# Fitting an antibody to an anti-sigma factor antagonist

The starting design is an antibody Fv that sits across the N-terminal strand and a neighboring helix of its target, an anti-sigma factor antagonist from Rhizocola hellebori. All structures and binding effects here are computed predictions, so they may be mistaken.

Target sequence: MYVEAAIQAAHTASVRIVGELTFESVAEAREQLRALIDAGCRHLVVDIGRLDFCDSTGLGLLLQLRAELIDGAGCLELRGAHGQPRRILDITGAHILFTAAERHRTTSPATSSGRMGVGSH

Starting design: VH: EVQLQQSGAELARPGASVKLSCKASGYTFTSYWLQWVKQRPGQGLEWIGAIYPKYDDTRYIQNFKGKATLTADKSSSTAYMQLSSLASEDSAVYYCARGPWIGLRNGEDYWGQGTSVTVSS VL: DIVMTQSPASLSMAIGEKVTIRCITSTDVLGFFNWYQQKPGEPPKLLISETTKLQPGVPSRFSSSGYGTDFVFTIENMLSEDVADYYCLQALFLPSTFGGGTKLEIK

Structure prediction before any mutation:
């Protein structure tokens, strides 16, 4: 599992999570996403199009970070959900929490996929 | 103890190819980006590219696309860099390093000893 | 690719003087910024990560500050052992880039 980031606008980062978000990998993902928030990002656009698997711990991380960002007048959007991660979002009803941000995509012709940087070490 | 052990010095003719190796030990090779860096005599450091061995994902600086090819052998914990179409400007010391992160884990940065490549007619 | 502009390219300082090296990025990297020292015949050594985090064993006379695109590295009270080349690196994006380097010498 690795995370890539790009800065899209002031306080807005687009991030891609690659691989698996599970009990074994969630600590690493939390560390990297937390570093972006602590560095001043208030809006995270999280691309999970290359996320192959997500367990309840992984979903819990995304929900926790969303709640923290909302409490700070920010947000967390999810994009590119498919396969097993999409099924988990649908089964848990969690997709409702993230779909509100997608309603504005049809009114923004300049909507683009996020530009990704890297996390490594 | 984390170690990155690089292959020995290379002497090559213009137009040839060389393949450098970097054997990792003391950490989970597949879970970290491994980067490659060039340094010509008396010159600065040039970042070449990085590989994430678990997925064979690669990133390159534009100037090294087509020049450098990064691969990894997960079973031997060894990263490789092939340099093609060698010219005199490819004469340098090449380092492997456990690469940059969004947020470094607690001061962990490791470098190989470097491999000298000499291209002469 | 992100451009890193490091200055000065060389610097001669007396022992006990303050050393200042600056790097400017072509894009906002927040606080994800590293500084490296390199002595002749050796690989680079990470001194500072995430702008302000000194690595274990690095003396407190080394420091750095900055955010976004403008970063400063400082050595208080230069010692003869500080003679080396110094490089900045942005650590937010791949591909990454080094600054052009600063050669630090004793006056």
């Amino acid at each position: 599992m690795y995370v890539e980031a790009a800065i899209q606008a002031a306080h807005t980062a687009s991030v891609r999570i690659v691989g698996e978000l599970t009990f074994e990998s969630v600590a690493e993902a939390r560390e990297q996403l937390r570093a972006l928030i602590d560095a001043g990002c208030r809006h995270l656009v999280v691309d999970i199009g290359r996320l192959d698997f997500c367990d309840s711990t992984g979903l819990g991380l995304l929900l926790q970070l969303r709640a923290e960002l909302i409490d700070g007048a920010g947000c967390l959007e999810l994009r590119g959900a498919h396969g097993q991660p999409r099924r988990i979002l649908d089964i848990t009803g969690a997709h409702i929490l993230f779909t509100a941000a997608e309603r504005h995509r049809t009114t923004s012709p300049a909507t683009s996929s996020g530009r990704m940087g890297v996390g490594s070490h | 103890e984390v170690q990155l052990q690089q292959s020995g010095a290379e002497l090559a003719r213009p137009g040839a190819s060389v393949k450098l190796s970097c054997k990792a030990s003391g950490y989970t090779f597949t879970s970290y980006w491994l980067q490659w860096v060039k340094q010509r005599p008396g010159q600065g450091l040039e970042w070449i590219g990085a590989i994430y061995p678990k997925y064979d994902d690669t990133r390159y600086i534009q100037n090294f696309k087509g020049k450098a090819t990064l691969t990894a052998d997960k079973s031997s914990s060894t990263a490789y860099m092939q340099l093609s179409s060698l010219a005199s400007e490819d004469s340098a010391v090449y380092y492997c390093a456990r690469g940059p992160w969004i947020g470094l884990r607690n001061g962990e940065d490791y470098w190989g000893q470097g491999t000298s490549v000499t291209v002469s007619s | 690719d992100i451009v890193m502009t490091q200055s000065p390219a060389s610097l001669s300082m007396a022992i006990g003087e303050k050393v200042t090296i600056r790097c400017i990025t072509s894009t906002d990297v927040l606080g994800f910024f590293n500084w490296y020292q390199q002595k002749p015949g050796e690989p680079p050594k990470l001194l500072i990560s995430e702008t302000t985090k000194l690595q274990p064993g690095v003396p407190s006379r080394f420091s750095s500050s900055g955010y976004g695109t403008d970063f400063v590295f400082t050595i208080e009270n230069m010692l003869s052992e500080d003679v080396a080349d110094y490089y900045c690196l942005q650590a937010l994006f791949l591909p990454s880039t080094f600054g052009g380097g600063t050669k630090l010498e004793i006056k």

Numbering is sequential along each chain, not a standard antibody scheme. Heavy-chain Trp33, Tyr52, Tyr55, Asp57 and Arg59 surround the target's Tyr2. The light chain covers target Ala6 and Ile7 on the strand and Ala35, Leu36 and Ala39 on the helix. Each mutant is built on the best design so far and compared with it.

## The nonpolar contacts

Light-chain L92E replaces a leucine resting against target Ile7. It is predicted to diminish binding sharply. No reliable pose emerges, plausibly because a carboxylate gives up water and finds no partner on this nonpolar surface.

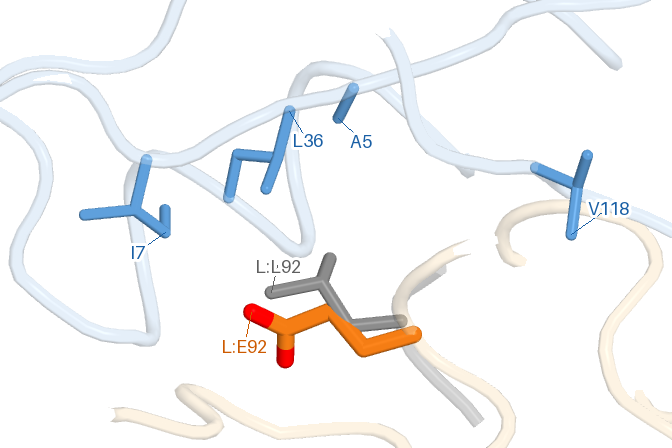
Light-chain L92E, overlaid on the earlier pose near target Ala5, Ile7 and Leu36, with the old side chain gray, the new one orange and the target blue. These views use one predicted model apiece and draw its polar contacts as dashes; the text counts only contacts that most of the models share.

Light-chain F32W enlarges a ring touching target Ala35, Leu36 and Ala39, while light-chain A91L alters a residue with no steady target contact. The result is a large predicted loss, with placement uncertain. Either larger side chain could crowd the interface.

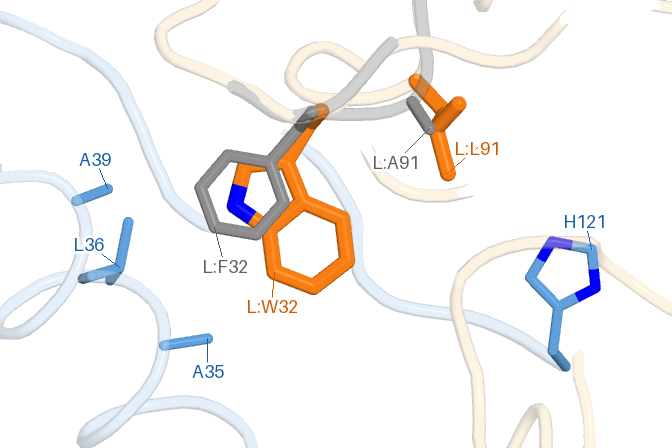
Light-chain F32W and A91L on the earlier pose, near target Ala35, Leu36 and Ala39.

Heavy-chain W33L removes an indole lying against target Tyr2, and light-chain A91V again changes the noncontacting alanine. Together they are predicted to diminish binding greatly, leaving no dependable pose. Leucine may cover Tyr2 poorly, though valine could share the blame.

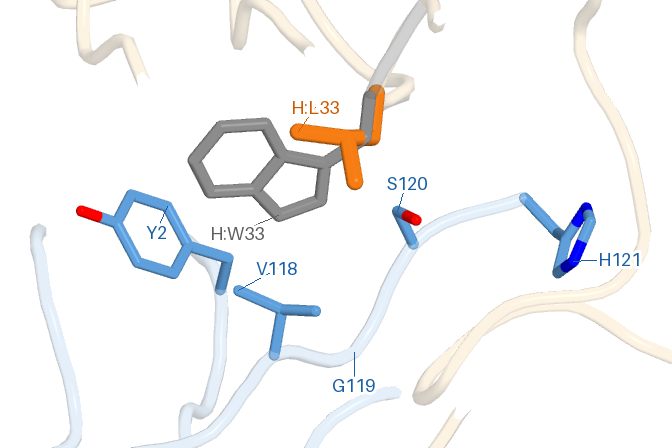
Heavy-chain W33L on the earlier pose, near target Tyr2.

## The heavy chain at the target's N-terminus

Heavy-chain S31L changes a serine that makes no consistent contact with the target. It brings a predicted loss. The leucine finds no partner either, but the pose shifts and heavy-chain Ile102 leaves target Leu36. Local contacts don't explain that movement.

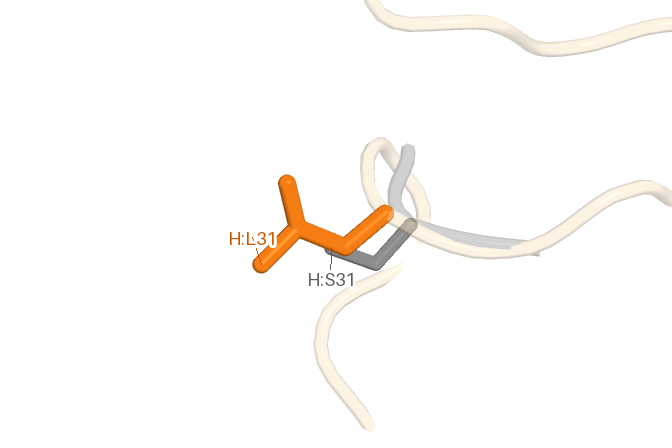
Heavy-chain S31L, with no target residue close enough to draw.

Heavy-chain Y55E replaces a tyrosine that hydrogen-bonds to the backbone of target Met1 and nestles against Met1, Tyr2, Val18 and Gly19. A large predicted loss follows, and the pose becomes uncertain. Glutamate probably cannot supply the ring's broad packing surface or its hydroxyl donor.

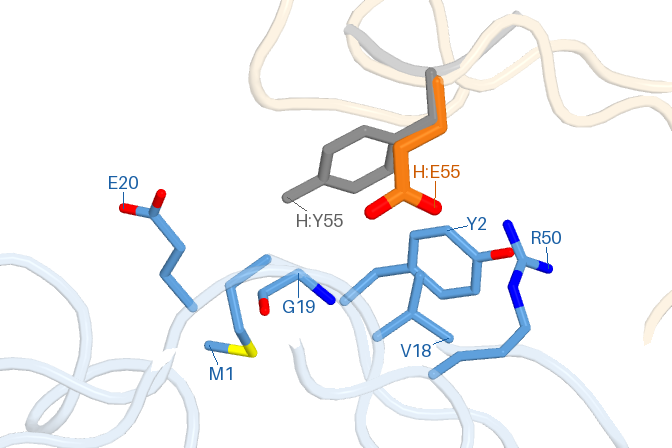
Heavy-chain Y55E on the earlier pose, near target Met1, Tyr2, Val18 and Gly19.

Heavy-chain D57F swaps out an aspartate that touches and hydrogen-bonds to target Tyr2 and forms a salt bridge with target Arg50. This is predicted to diminish binding severely. No convincing complex remains, likely because phenylalanine adds bulk while supporting neither polar interaction.

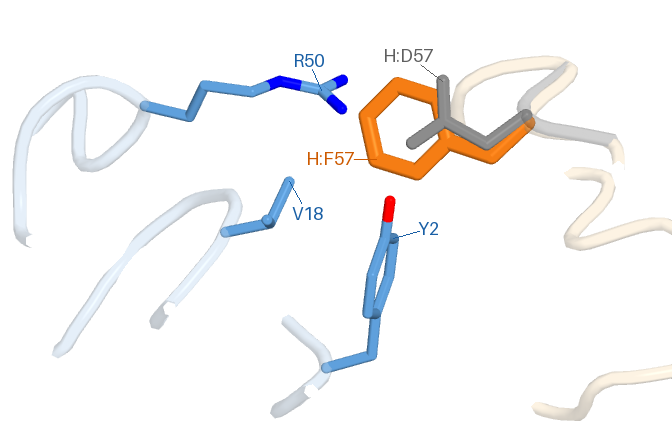
Heavy-chain D57F on the earlier pose, near target Tyr2, Val18 and Arg50.

## Light-chain Phe32 against the helix

Heavy-chain W101V changes a residue without steady target contact, and light-chain F32W again alters the ring on target Ala35, Leu36 and Ala39. The predicted loss is large, with no trustworthy pose. F32W has now accompanied two losses, which hints at limited room, but heavy-chain Trp101 may also support its own loop.

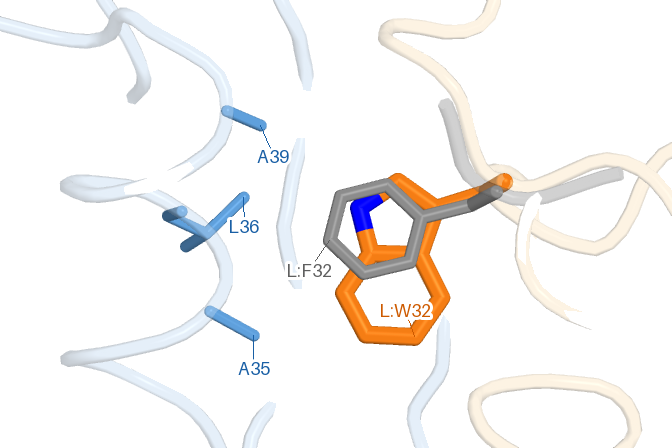
Light-chain F32W on the earlier pose, near target Ala35, Leu36 and Ala39.

Light-chain F32Y adds a hydroxyl to that ring, while heavy-chain R59Q replaces an arginine that hydrogen-bonds to target Tyr2 and pairs with Glu4, close to the like-charged Arg50. The pair is predicted to diminish binding greatly. The pose is unresolved, and either a buried hydroxyl or the missing salt bridge could be responsible.

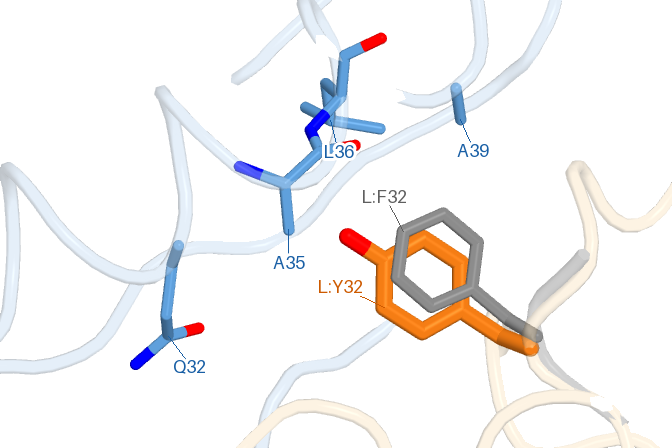
Light-chain F32Y on the earlier pose, near target Gln32, Ala35, Leu36 and Ala39.

## CDR-H3 along the helix

Heavy-chain I102K replaces an isoleucine in contact with target Leu36. It is predicted to boost binding, making this the best design so far. The pose shifts and the lysine lies against target Glu28. Heavy-chain Leu104 now touches target Ala5 and Leu36, and its backbone hydrogen-bonds to target Gln32. Lysine probably suits this acidic stretch of helix, while the leucine takes over the nonpolar packing.

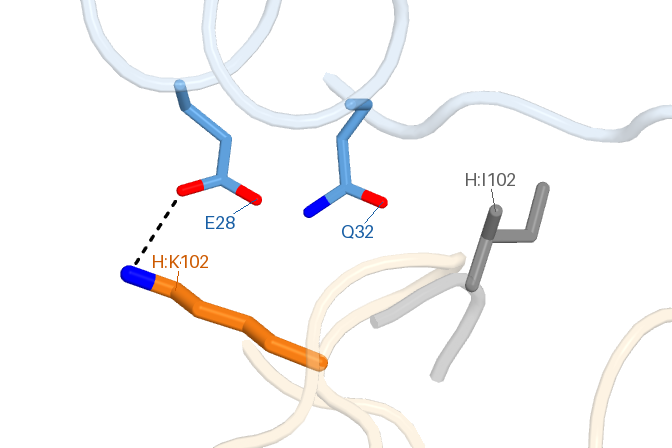
Heavy-chain I102K near target Glu28 and Gln32, with the old binder overlaid on the new pose.

Heavy-chain G103Y enlarges a glycine that grazes target Gln32. With it, heavy-chain R105K replaces an arginine that touches target Glu31 and Ala35, salt-bridges to Asp38 and hydrogen-bonds through its backbone to Gln32. They give a large predicted loss. The tyrosine meets Gln32 and Ala35, but the lysine only brushes Glu31. As the pose shifts, heavy-chain Lys102 leaves target Glu28, and heavy-chain Leu104 loses target Ala5 and its bond to Gln32. The new packing apparently costs more than it adds.

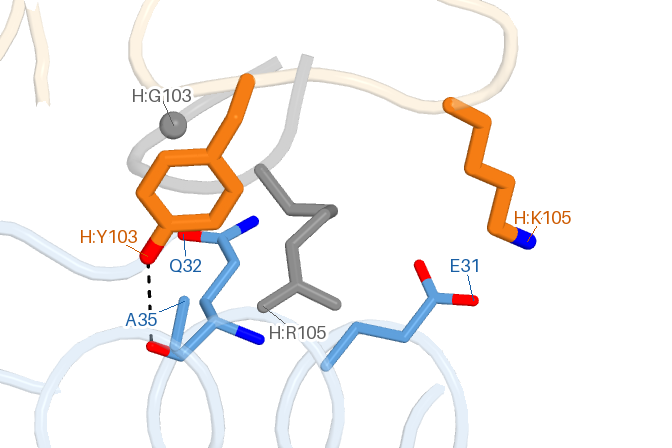
Heavy-chain G103Y and R105K near target Glu31, Gln32 and Ala35, with the old binder on the new pose.

## The cluster around target Tyr2

Heavy-chain Y55F removes the hydroxyl from the ring beside target Met1, and heavy-chain R59G strips the side chain linking target Tyr2 and Glu4. This mutant is predicted to diminish binding sharply and has no settled pose. Both mutations remove polar groups that probably help position the antibody.

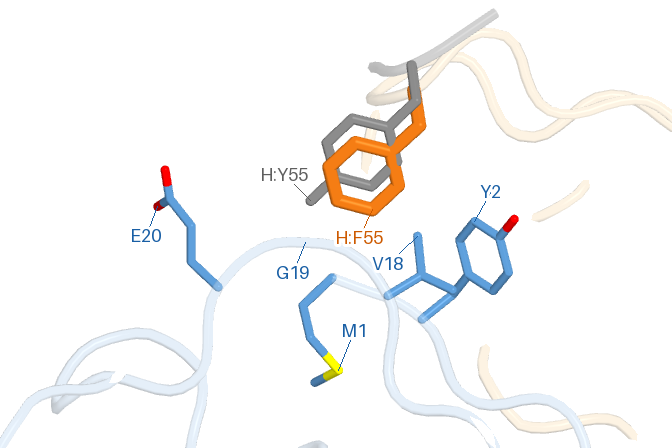
Heavy-chain Y55F on the earlier pose, near target Met1, Tyr2, Val18 and Gly19.

Heavy-chain Y52V replaces a tyrosine that touches target Tyr2 and hydrogen-bonds to the Met1 backbone, while heavy-chain R59S shortens the partner of target Tyr2 and Glu4. Again there is a large predicted loss. The antibody adopts a different pose, with both new residues on target Phe23 and the valine also on Glu24. These contacts seem a poor substitute for the N-terminal network.

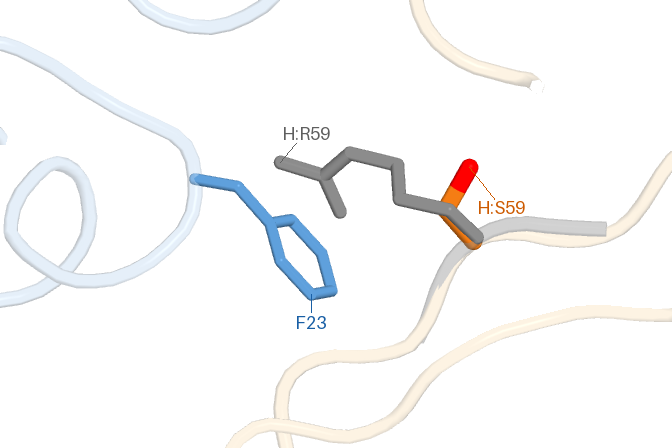
Heavy-chain R59S near target Phe23, with the old binder on the new pose.

Heavy-chain W33L again takes the indole off target Tyr2, this time with light-chain P95W at a position lacking steady target contact. The predicted loss is severe, and no clear pose survives. Losing the indole may matter, but replacing proline could also distort CDR-L3.

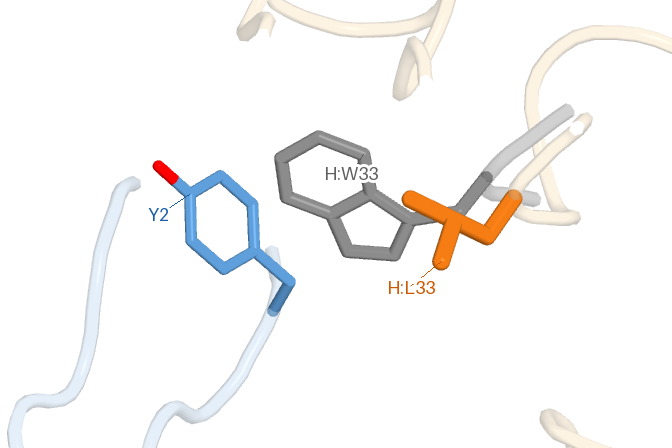
Heavy-chain W33L on the earlier pose, near target Tyr2.

## CDR-H3 and the light-chain loops

Heavy-chain G107R and light-chain A91G both change residues with no regular target contact. They yield a predicted gain and join I102K in the best design so far. Neither new residue holds the target, but the pose shifts and light-chain Asp28 reaches target Ile7. Heavy-chain Leu104 trades target Ala5 and its Gln32 bond for Ala35, and heavy-chain Arg59 moves away from the like-charged target Arg16. The benefit looks indirect, perhaps through loop shape, and cannot be assigned to either mutation.

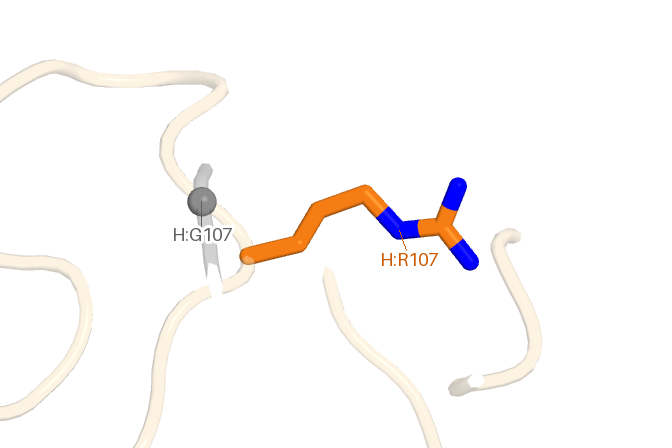
Heavy-chain G107R, with no target residue close enough to draw.

Light-chain G31I adds a side chain where there was no steady contact, and light-chain F93E replaces a ring that by now only skims target Ala5. The combination is predicted to boost binding, and both are kept. The isoleucine packs against target Ala39 and the glutamate against Ala6. Heavy-chain Lys102 leaves target Glu28, heavy-chain Leu104 leaves target Ala35, and heavy-chain Arg59 nears target Arg16 again. Better nonpolar coverage of the helix may outweigh these changes, though the two mutations are not tested apart.

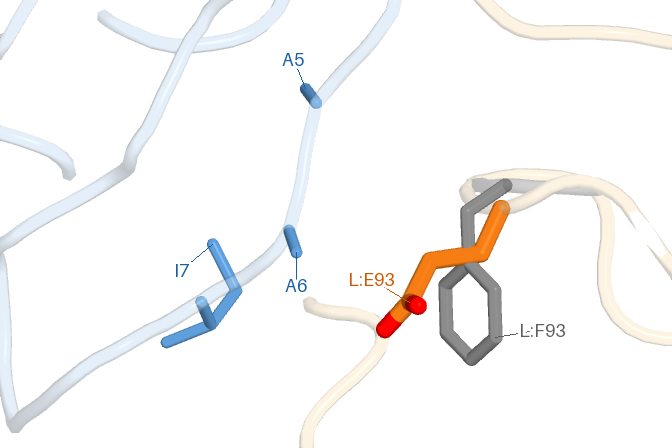
Light-chain F93E near target Ala5, Ala6 and Ile7.

## The CDR-H2 tyrosines

Heavy-chain Y52F and Y55L replace the tyrosines that hydrogen-bond to the target's Met1 backbone and flank Tyr2. A large predicted loss results, with no credible pose. Neither new side chain can form hydrogen bonds, so nonpolar packing alone seems insufficient here.

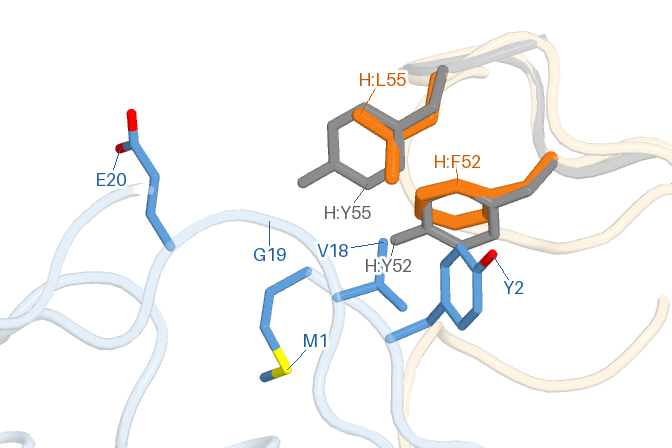
Heavy-chain Y55L and Y52F on the earlier pose, near target Met1, Tyr2, Val18 and Gly19.

## What this target wants

The best design overall carries heavy-chain I102K and G107R with light-chain G31I, A91G and F93E. It shows a large predicted gain over the start, and its interface is modelled with confidence.

Final design: VH: EVQLQQSGAELARPGASVKLSCKASGYTFTSYWLQWVKQRPGQGLEWIGAIYPKYDDTRYIQNFKGKATLTADKSSSTAYMQLSSLASEDSAVYYCARGPWKGLRNREDYWGQGTSVTVSS VL: DIVMTQSPASLSMAIGEKVTIRCITSTDVLIFFNWYQQKPGEPPKLLISETTKLQPGVPSRFSSSGYGTDFVFTIENMLSEDVADYYCLQGLELPSTFGGGTKLEIK

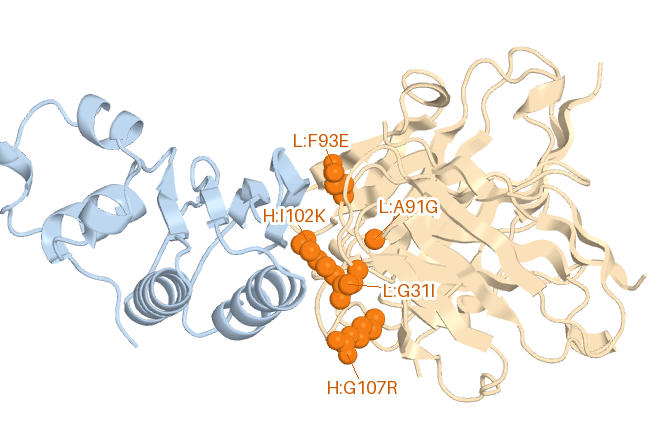
The final complex, with the target pale blue, the binder pale orange and the side chains that differ from the start as orange spheres.

At the target's N-terminus, the predictions favor aromatic packing combined with specific polar bonds. Heavy-chain Trp33 covers target Tyr2, and heavy-chain Tyr52 and Tyr55 hydrogen-bond to the target's Met1 backbone. Heavy-chain Asp57 and Arg59 bond to target Tyr2 while pairing with Arg50 and Glu4, respectively. Every mutant that alters this cluster gives a large predicted loss, although only positions 55 and 57 are changed alone.

Along the polar part of the helix, they favor long, basic side chains. In the final model, heavy-chain Lys102 hydrogen-bonds to target Gln32 and the Val3 backbone, and heavy-chain Arg105 salt-bridges to target Glu31, which heavy-chain Leu104 also touches.

Target Ile7, Ala35 and Ala39 suit mostly nonpolar partners, supplied by light-chain Leu30, Ile31, Phe32 and Leu92, while light-chain Tyr67 hydrogen-bonds to the Ala39 backbone. Acidic side chains are tolerated at light-chain 28 and 93.

The predictions argue against glutamate at light-chain 92, leucine at heavy-chain 31, and removing the rings or polar groups around target Tyr2. More tentatively, since the evidence comes from paired mutations, they discourage added bulk at light-chain 32 and 91 and heavy-chain 103.